The target is a transcriptional regulator from Pseudomonadota, and the sequence shown may be only one domain of it.

Target sequence: MKKTAAPADSGKPIEPILPRVGLSKWAQIAPFIPMCRESWRKLGLAGKAPQPIRMSRTHSCYSNAEVHWWLQHPLGYAMAPHEGQEAA

Starting nanobody, the first reference, numbered like the target straight along its chain: QVQLVESGGGSVQAGGSLRLSCAASGYTSSIISIAWFRQAPGKGDERVAVIFLKNNFTNYADSVKGRFTISQDNAKNTVYLQMNSLKPEDTALYYCASLYLDSSGNLVLNWGQGTQVTVSS

Modelled complex:
């Protein structure tokens, strides 16, 4: 439930863009995700959405490419061996 | 580029129904999904429903499940939000947003200006 620009401004909302490649934090992908963060997390644990990539104990990010893929195939998304849900 | 125009808002008494329309124009073949959001006075935005146009996958906020239905008419490039059993808490500015691929292959989220829904007791 995300909107990066309020309509009460000059009437020119900032349209979020997600590049095809790179890494993004939750805050950057959240406007594109059609569910709340907890639902998204559960879907990732079930192998039906990209899981976060741990950058440190307290910092995670998402692959832009995997988020792009999921958004274009949300019911057909399958965890490929490269998804790294259990990256240890 | 995609342009979105909402319509169908208005005033209704509690228990009533309204149907909102979100008409898309421009690069409509690049649209992946359309969602309805609402912004109530003094509150943040809430996504109430989303539909993915290719496969009709839908998802709803818990606050509207069983009362609201999102659907599409692909021939008209229009997405609808049927709102039944309306409550005063549903009073908000309702706007639709499209998720589409731009010419560079980036995902872009775009939204319209919205349509006001007011539910009185």
């Amino acid at each position: 439930m995300k909107k990066t620009a309020a309509p009460a401004d000059s009437g020119k909302p900032i349209e979020p863009i997600l590049p095809r490649v790179g890494l993004s934090k939750w805050a950057q992908i959240a406007p594109f995700i059609p569910m709340c963060r907890e639902s998204w997390r559960k879907l990732g644990l079930a192998g039906k959405a990209p899981q976060p990539i741990r950058m440190s104990r307290t910092h995670s990010c998402y692959s832009n490419a995997e988020v792009h893929w999921w958004l274009q195939h949300p019911l057909g998304y399958a965890m490929a061996p490269h998804e790294g849900q259990e990256a240890a | 580029q995609v342009q979105l125009v909402e319509s169908g808002g208005g005033s209704v008494q509690a228990g009533g129904s309204l149907r909102l329309s979100c008409a898309a124009s421009g690069y409509t073949s690049s649209i992946i999904s359309i969602a309805w959001f609402r912004q109530a006075p003094g509150k943040g935005d809430e996504r109430v429903a989303v539909i993915f146009l290719k496969n009709n996958f839908t998802n709803y906020a818990d606050s509207v499940k069983g009362r609201f239905t999102i659907s599409q008419d692909n021939a008209k490039n229009t997405v609808y939000l049927q709102m039944n059993s309306l409550k005063p808490e549903d009073t908000a500015l309702y706007y639709c947003a499209s998720l589409y691929l731009d010419s560079s292959g980036n995902l872009v989220l775009n939204w319209g200006q919205g349509t006001q829904v007011t539910v009185s007791s």

Structures and binding outcomes here are all computed predictions, not measurements.

Problem: G105 and N106 are neighbors in the nanobody's CDR3. G105 makes only slight contact with the target's R20 and H68, while N106 rests against I17 and P19. What does the double substitution G105E + N106G do?

Solution: The mutant is less likely to bind, by the model, so the starting design remains the reference. No reliable placement is predicted for either new residue. Glycine has no side chain to replace asparagine's contacts, which may contribute, but the pair cannot be separated.

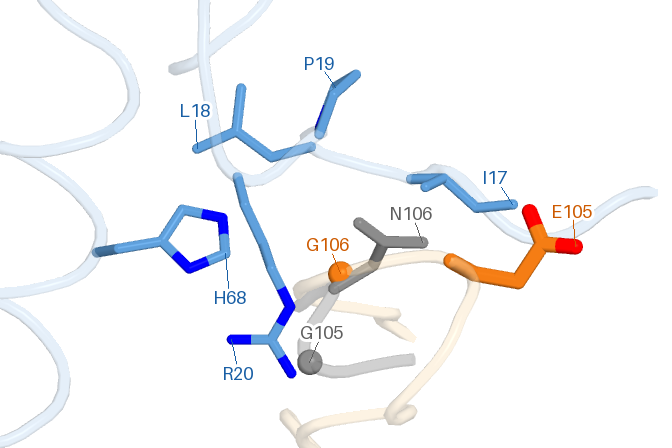
G105E and N106G beside target residues I17, L18, P19, R20 and H68, with old side chains in gray, new ones in orange and the target in blue. In every panel, a dashed line is a polar contact in that particular model; only those that persist from model to model count as bonds in the text.

Problem: F52 in CDR2 lies against P34, L71 and P74 of the target, and L101 in CDR3 against Q72. F52Y adds a hydroxyl to the ring, and L101V shortens a nonpolar side chain. How does F52Y + L101V fare?

Solution: It ranks lower than the reference, which stays in place. The model is not sure where either new side chain goes. A polar hydroxyl may sit poorly among the nonpolar residues around position 52, though the shorter V101 could equally be at fault.

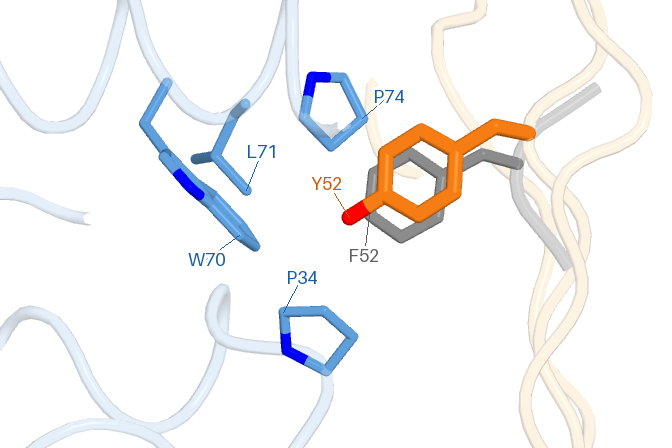
F52Y in CDR2, shown with target residues P34, W70, L71 and P74.

Problem: N59 in CDR2 uses its side chain to hydrogen-bond the backbone of the target's P34. L107 in CDR3 pairs backbone to backbone with L18 and covers L18, H68 and L71 with its side chain. What follows from N59R + L107A, one side chain growing and the other shrinking?

Solution: By the model, this mutant is more likely to bind, and it becomes the reference. R59 keeps the bond to P34's backbone and also lies against P34 and M35. A107 keeps the backbone pairing with L18, but its side chain now meets F32 instead of the three earlier residues. Arginine's greater length plausibly explains the added contacts at 59; which substitution drives the gain is unknown.

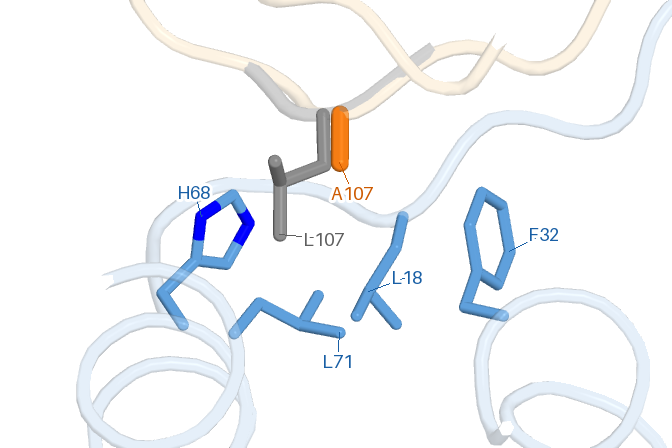
L107A in CDR3, shown with target residues L18, F32, H68 and L71.

Problem: K54 in CDR2 has no steady contact with the target. K54R keeps the positive charge but changes the group that carries it. Does the mutant rank differently?

Solution: Hardly at all: the two are about equally likely to bind, by the model, and the reference is kept. R54 only grazes the target's Q72, while D45, in the nanobody's framework, comes to rest on P7. So slight a new contact at 54 fits a result this even.

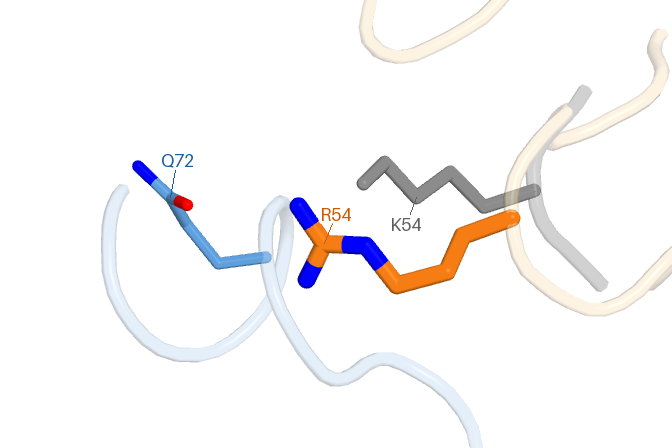
K54R in CDR2, shown with target residue Q72.

Problem: L99 in CDR3 sits against the target's F32 and L71. What happens when L99E puts an acid there?

Solution: The mutant is far less likely to bind, by the model, and the reference stands. E99 has no dependable predicted placement. With this substitution made alone, the drop belongs to it, and the likely reason is that a negative charge is poorly suited to two nonpolar neighbors.

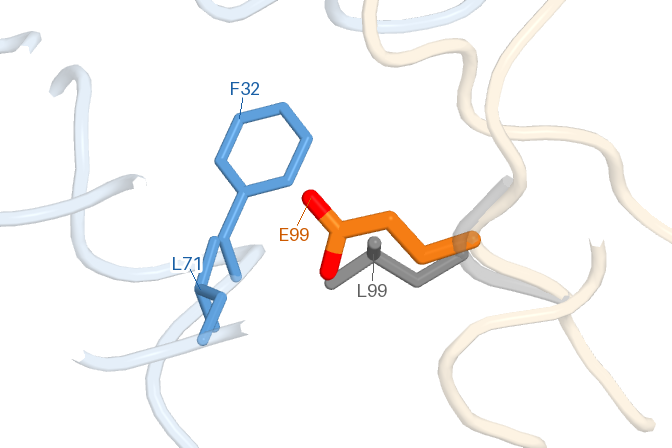
L99E laid onto the earlier design's pose, with target residues F32 and L71.

Problem: N55 in CDR2 makes light contact with the target's P74 and L75. N55D swaps a neutral amide for an acid of nearly the same size. Where does that leave the mutant?

Solution: It ranks higher and takes over as the reference. The side chain of D55 now hydrogen-bonds the backbone of L75 and rests against that residue. Since nothing else is changed, the predicted gain can be assigned to N55D, probably through this new polar contact.

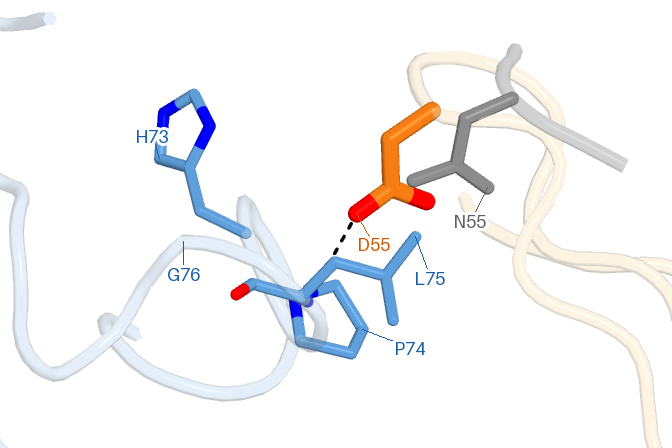
N55D in CDR2, shown with target residues H73, P74, L75 and G76.

Problem: F52 now touches P34, W70, L71 and P74 on the target. L109 in CDR3 lies against P16, P31 and F32 and pairs with P16 through its backbone. How does F52M + L109F, which removes one aromatic ring and adds another, compare?

Solution: This mutant is less likely to bind, by the model, so the reference does not change. M52 loses W70, and F109 keeps its three neighbors but not the backbone bond to P16. D55 gains contact with P74 and F57 with P34, evidently without making up the difference. The lost contacts may matter, but the two substitutions cannot be told apart.

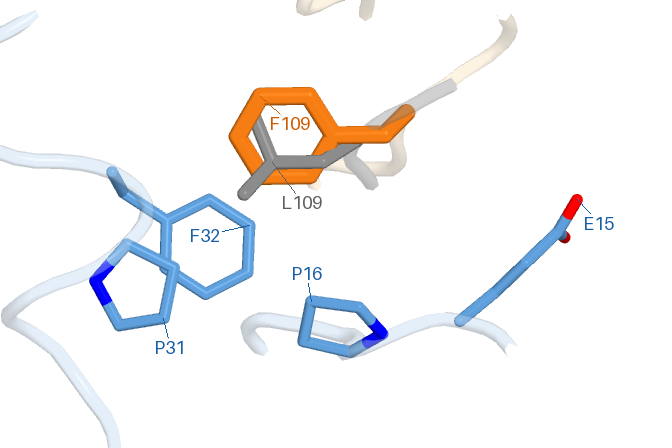
L109F in CDR3, shown with target residues E15, P16, P31 and F32.

Problem: L109 is in the same setting as before, against P16, P31 and F32, with its backbone bonded to P16. What does L109E do on its own?

Solution: It ranks far lower, and the reference is retained. The model offers no trustworthy position for E109. A negative charge among mostly nonpolar target residues is the probable trouble.

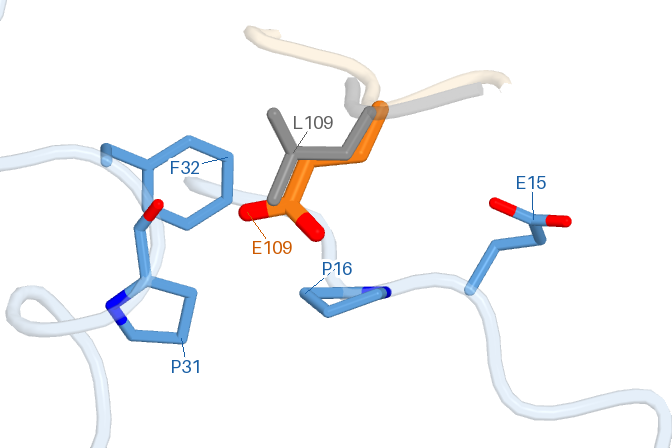
L109E laid onto the earlier design's pose, with target residues E15, P16, P31 and F32.

Problem: V50 in CDR2 rests on the target's P34. V50T keeps the side chain about the same size but gives it a hydroxyl. Is the mutant any different?

Solution: By the model it is more likely to bind, and it becomes the reference. T50 still rests on P34, so its own contact barely changes. What is new is nearby: the side chain of framework residue R47 hydrogen-bonds the backbone of P31. That bond may account for the gain, although the contacts do not show how T50 brings it about.

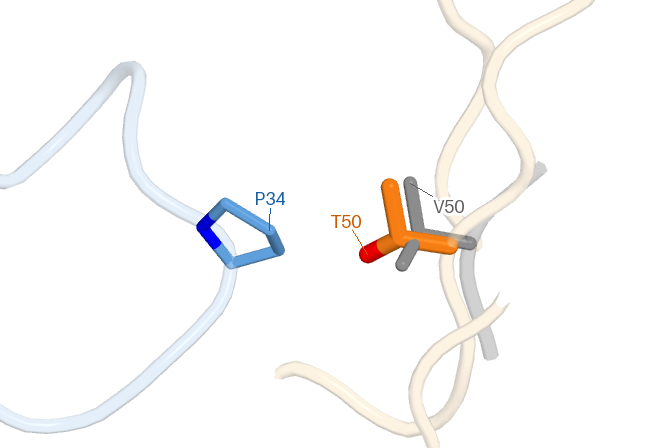
V50T in CDR2, shown with target residue P34.

Problem: F57 in CDR2 covers W70, P74 and L75 of the target, while L101 in CDR3 only brushes H68 and Q72. What is the effect of F57L + L101F, which moves an aromatic ring from one loop to the other?

Solution: The mutant ranks lower, leaving the reference as it was. F101 settles more firmly on H68 and Q72, but L57 no longer reaches W70, F52 loses L71, and D55 loses its bond to the backbone of L75. Those losses in CDR2 may outweigh the gain in CDR3; the contribution of each substitution stays open.

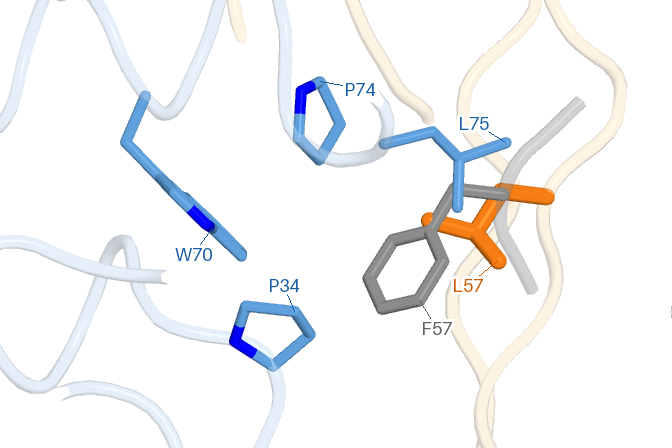
F57L in CDR2, shown with target residues P34, W70, P74 and L75.

Problem: L101 makes only light contact with the target's H68 and Q72. L101Y offers a larger, aromatic side chain with a hydroxyl. What comes of it alone?

Solution: The mutant is far less likely to bind, by the model, and the reference holds. Yet Y101 hydrogen-bonds H68 and lies against both H68 and Q72. The contacts do not explain the result; they show that more contact at one position need not mean a better design.

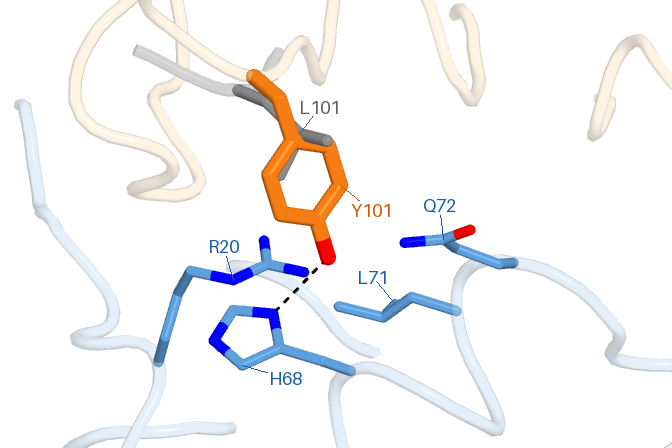
L101Y in CDR3, shown with target residues R20, H68, L71 and Q72.

Problem: K54 now just touches the target's Q72, and V108 in CDR3 has slight contact with P16, I17 and F32. How does K54R + V108A rank?

Solution: It ranks higher and is the new reference. R54 hydrogen-bonds Q72 and H73 and rests on H73, while A108 keeps only faint contact with P16 and F32. Arginine's capacity for several hydrogen bonds fits the new contacts. Still, K54R alone made no real difference in an earlier reference, so the gain could depend on V108A or on the changed surroundings.

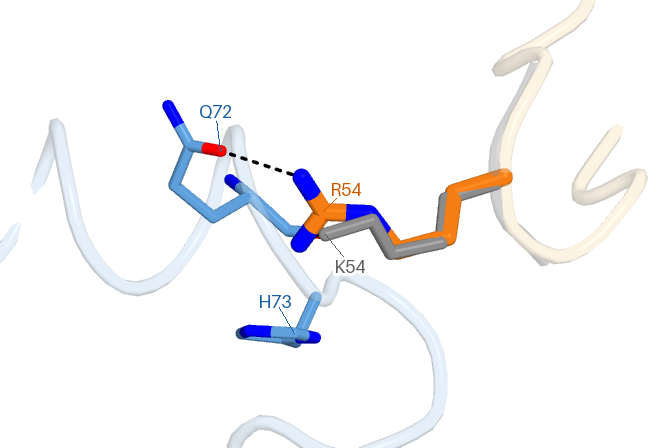
K54R in CDR2, shown with target residues Q72 and H73.

Problem: T50 rests on the target's P34, and L101 lightly touches H68 and Q72. What does T50L + L101Y do, making one residue nonpolar and the other aromatic?

Solution: The model rates this mutant far less likely to bind, and the reference is unchanged. L50 stays on P34, and Y101 hydrogen-bonds H68 and Q72. Meanwhile R47 trades the backbone of P31 for that of I33, and F57 loses W70. L101Y alone also ranked far lower, so it may be enough to explain the drop; the effect of T50L is unknown.

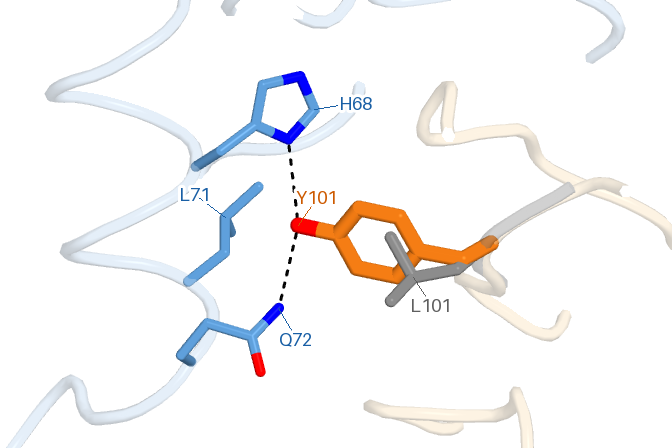
L101Y in CDR3, shown with target residues H68, L71 and Q72.

Problem: F57 covers W70, P74 and L75 on the target, and L109 lies against P16, P31 and F32. What does F57Q + L109F lead to?

Solution: A mutant that ranks far lower, so the reference stays. Q57 keeps only L75, and F109 keeps P31 and F32 but loses P16. I32 in CDR1 gains contact with Q72. A polar, non-aromatic glutamine is a likely poor stand-in for phenylalanine beside W70, though L109F may share the blame.

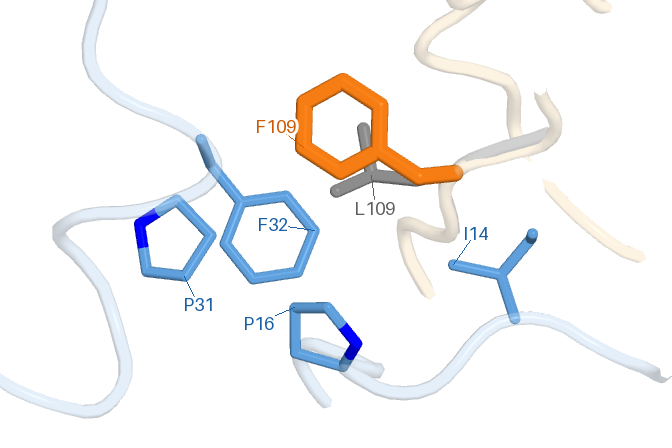
L109F in CDR3, shown with target residues I14, P16, P31 and F32.

Problem: T50 rests on P34. N106 lies against I17 and P19, and its side chain hydrogen-bonds the backbone of the target's R20. Does T50S + N106H, a smaller residue and a larger one, change the ranking?

Solution: Yes, downward: the mutant is less likely to bind, by the model, and the reference remains. S50 only skims P34. H106 touches I17, P19 and R20 but lacks the bond to R20's backbone, and R47 again shifts from the backbone of P31 to that of I33. The lost polar contacts may explain the drop, with no way to divide it between the two.

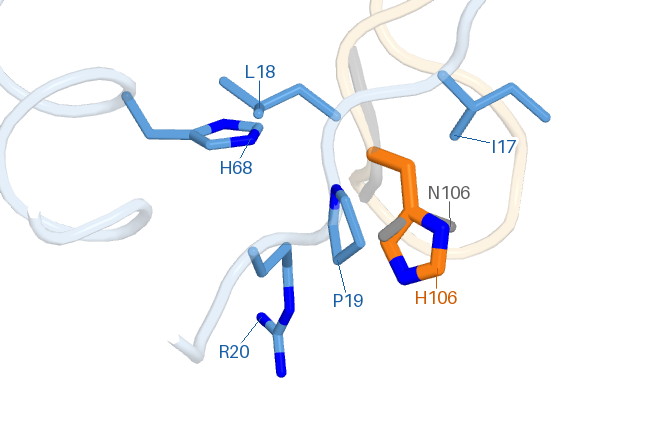
N106H in CDR3, shown with target residues I17, L18, P19, R20 and H68.

Problem: T50 rests on P34, while R54 hydrogen-bonds Q72 and H73 and lies against H73. What results from T50M + R54H?

Solution: The mutant ranks far lower, and the reference is kept. M50 still rests on P34, but H54 scarcely meets Q72 and no longer touches H73. R47 loses its bond to P31's backbone, and R59 its contact with M35. Histidine is shorter than arginine and less often charged, which may cost the contacts at 54; T50M could also contribute.

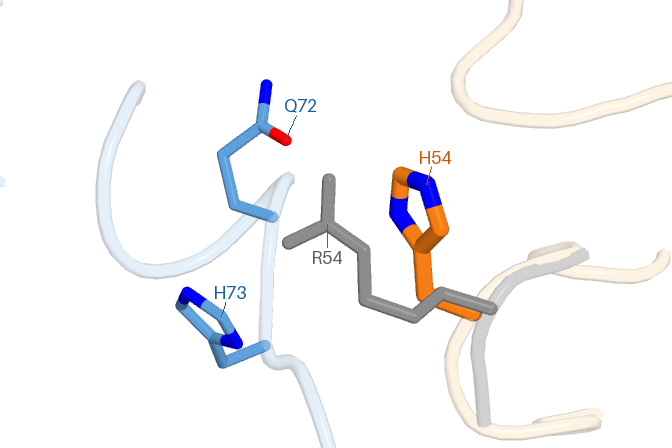
R54H in CDR2, shown with target residues Q72 and H73.

Problem: F52 spans P34, W70, L71 and P74 of the target, and L109 touches P16, P31 and F32. F52V + L109H gives a smaller nonpolar residue and a polar aromatic one. How does this pair do?

Solution: By the model it is more likely to bind, and it becomes the reference. V52 touches only P74 and H109 only F32, while A107 lets go of F32 and I32 gains Q72. Most of the listed changes are losses, so the contacts do not explain the improvement, nor show which substitution helps.

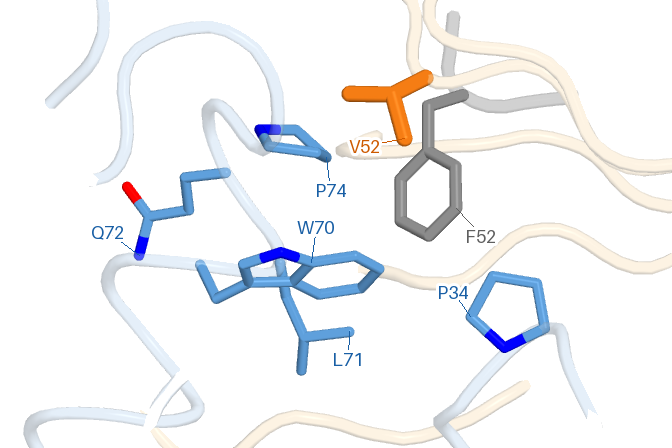
F52V in CDR2, shown with target residues P34, W70, L71, Q72 and P74.

Problem: R54 lies against the target's H73, and F57 covers W70, P74 and L75. What happens with R54D + F57M, which reverses a charge and removes an aromatic ring?

Solution: The mutant is far less likely to bind, by the model, and the reference is not replaced. Neither new side chain has a predicted position to rely on. Losing arginine's positive charge and phenylalanine's ring may both hurt, but the pair does not show how much each matters.

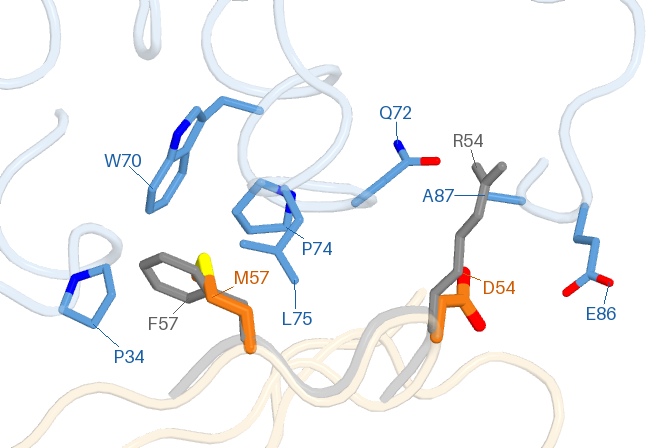
R54D and F57M laid onto the earlier design's pose, with target residues P34, W70, Q72, P74, L75, E86 and A87.

The best design is therefore the F52V + L109H mutant, which carries N59R, L107A, N55D, V50T, K54R and V108A as well. By the model, it is far more likely to bind than the starting nanobody.

Final sequence: QVQLVESGGGSVQAGGSLRLSCAASGYTSSIISIAWFRQAPGKGDERVATIVLRDNFTRYADSVKGRFTISQDNAKNTVYLQMNSLKPEDTALYYCASLYLDSSGNAAHNWGQGTQVTVSS

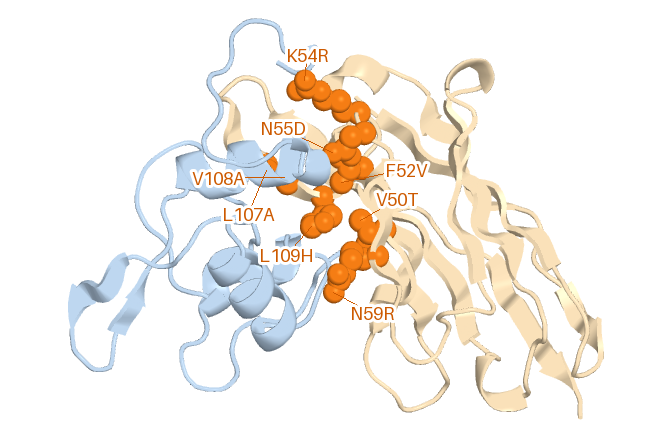
The whole final complex, with the target in pale blue, the nanobody in pale orange and the side chains that differ from the start as orange spheres.

What does this target want from a binder? The predictions favor a mostly nonpolar surface edged with well-placed polar groups. In CDR3, position 99 needs a nonpolar side chain against the target's F32 and L71, and an acid should be avoided there. An acid also fares badly at 109; histidine is accepted together with V52, while phenylalanine appears only in pairs that rank lower. L101 is best left alone, since tyrosine there ranks far lower despite its extra contacts. A107 keeps its backbone pairing with L18 even with a small side chain.

In CDR2, F57 is worth keeping against W70, P74 and L75: leucine, glutamine and methionine all rank lower, though always beside another substitution. D55 suits the backbone of L75, and T50 suits the spot by P34. Arginine at 59 reaches P34 and M35, and at 54 it reaches H73; both come from favorable pairs, so their separate value is less certain. Histidine or aspartate at 54 is best avoided, with the same doubt. Above all, the predictions favor judging a substitution by the whole interface, not by the number of contacts it adds.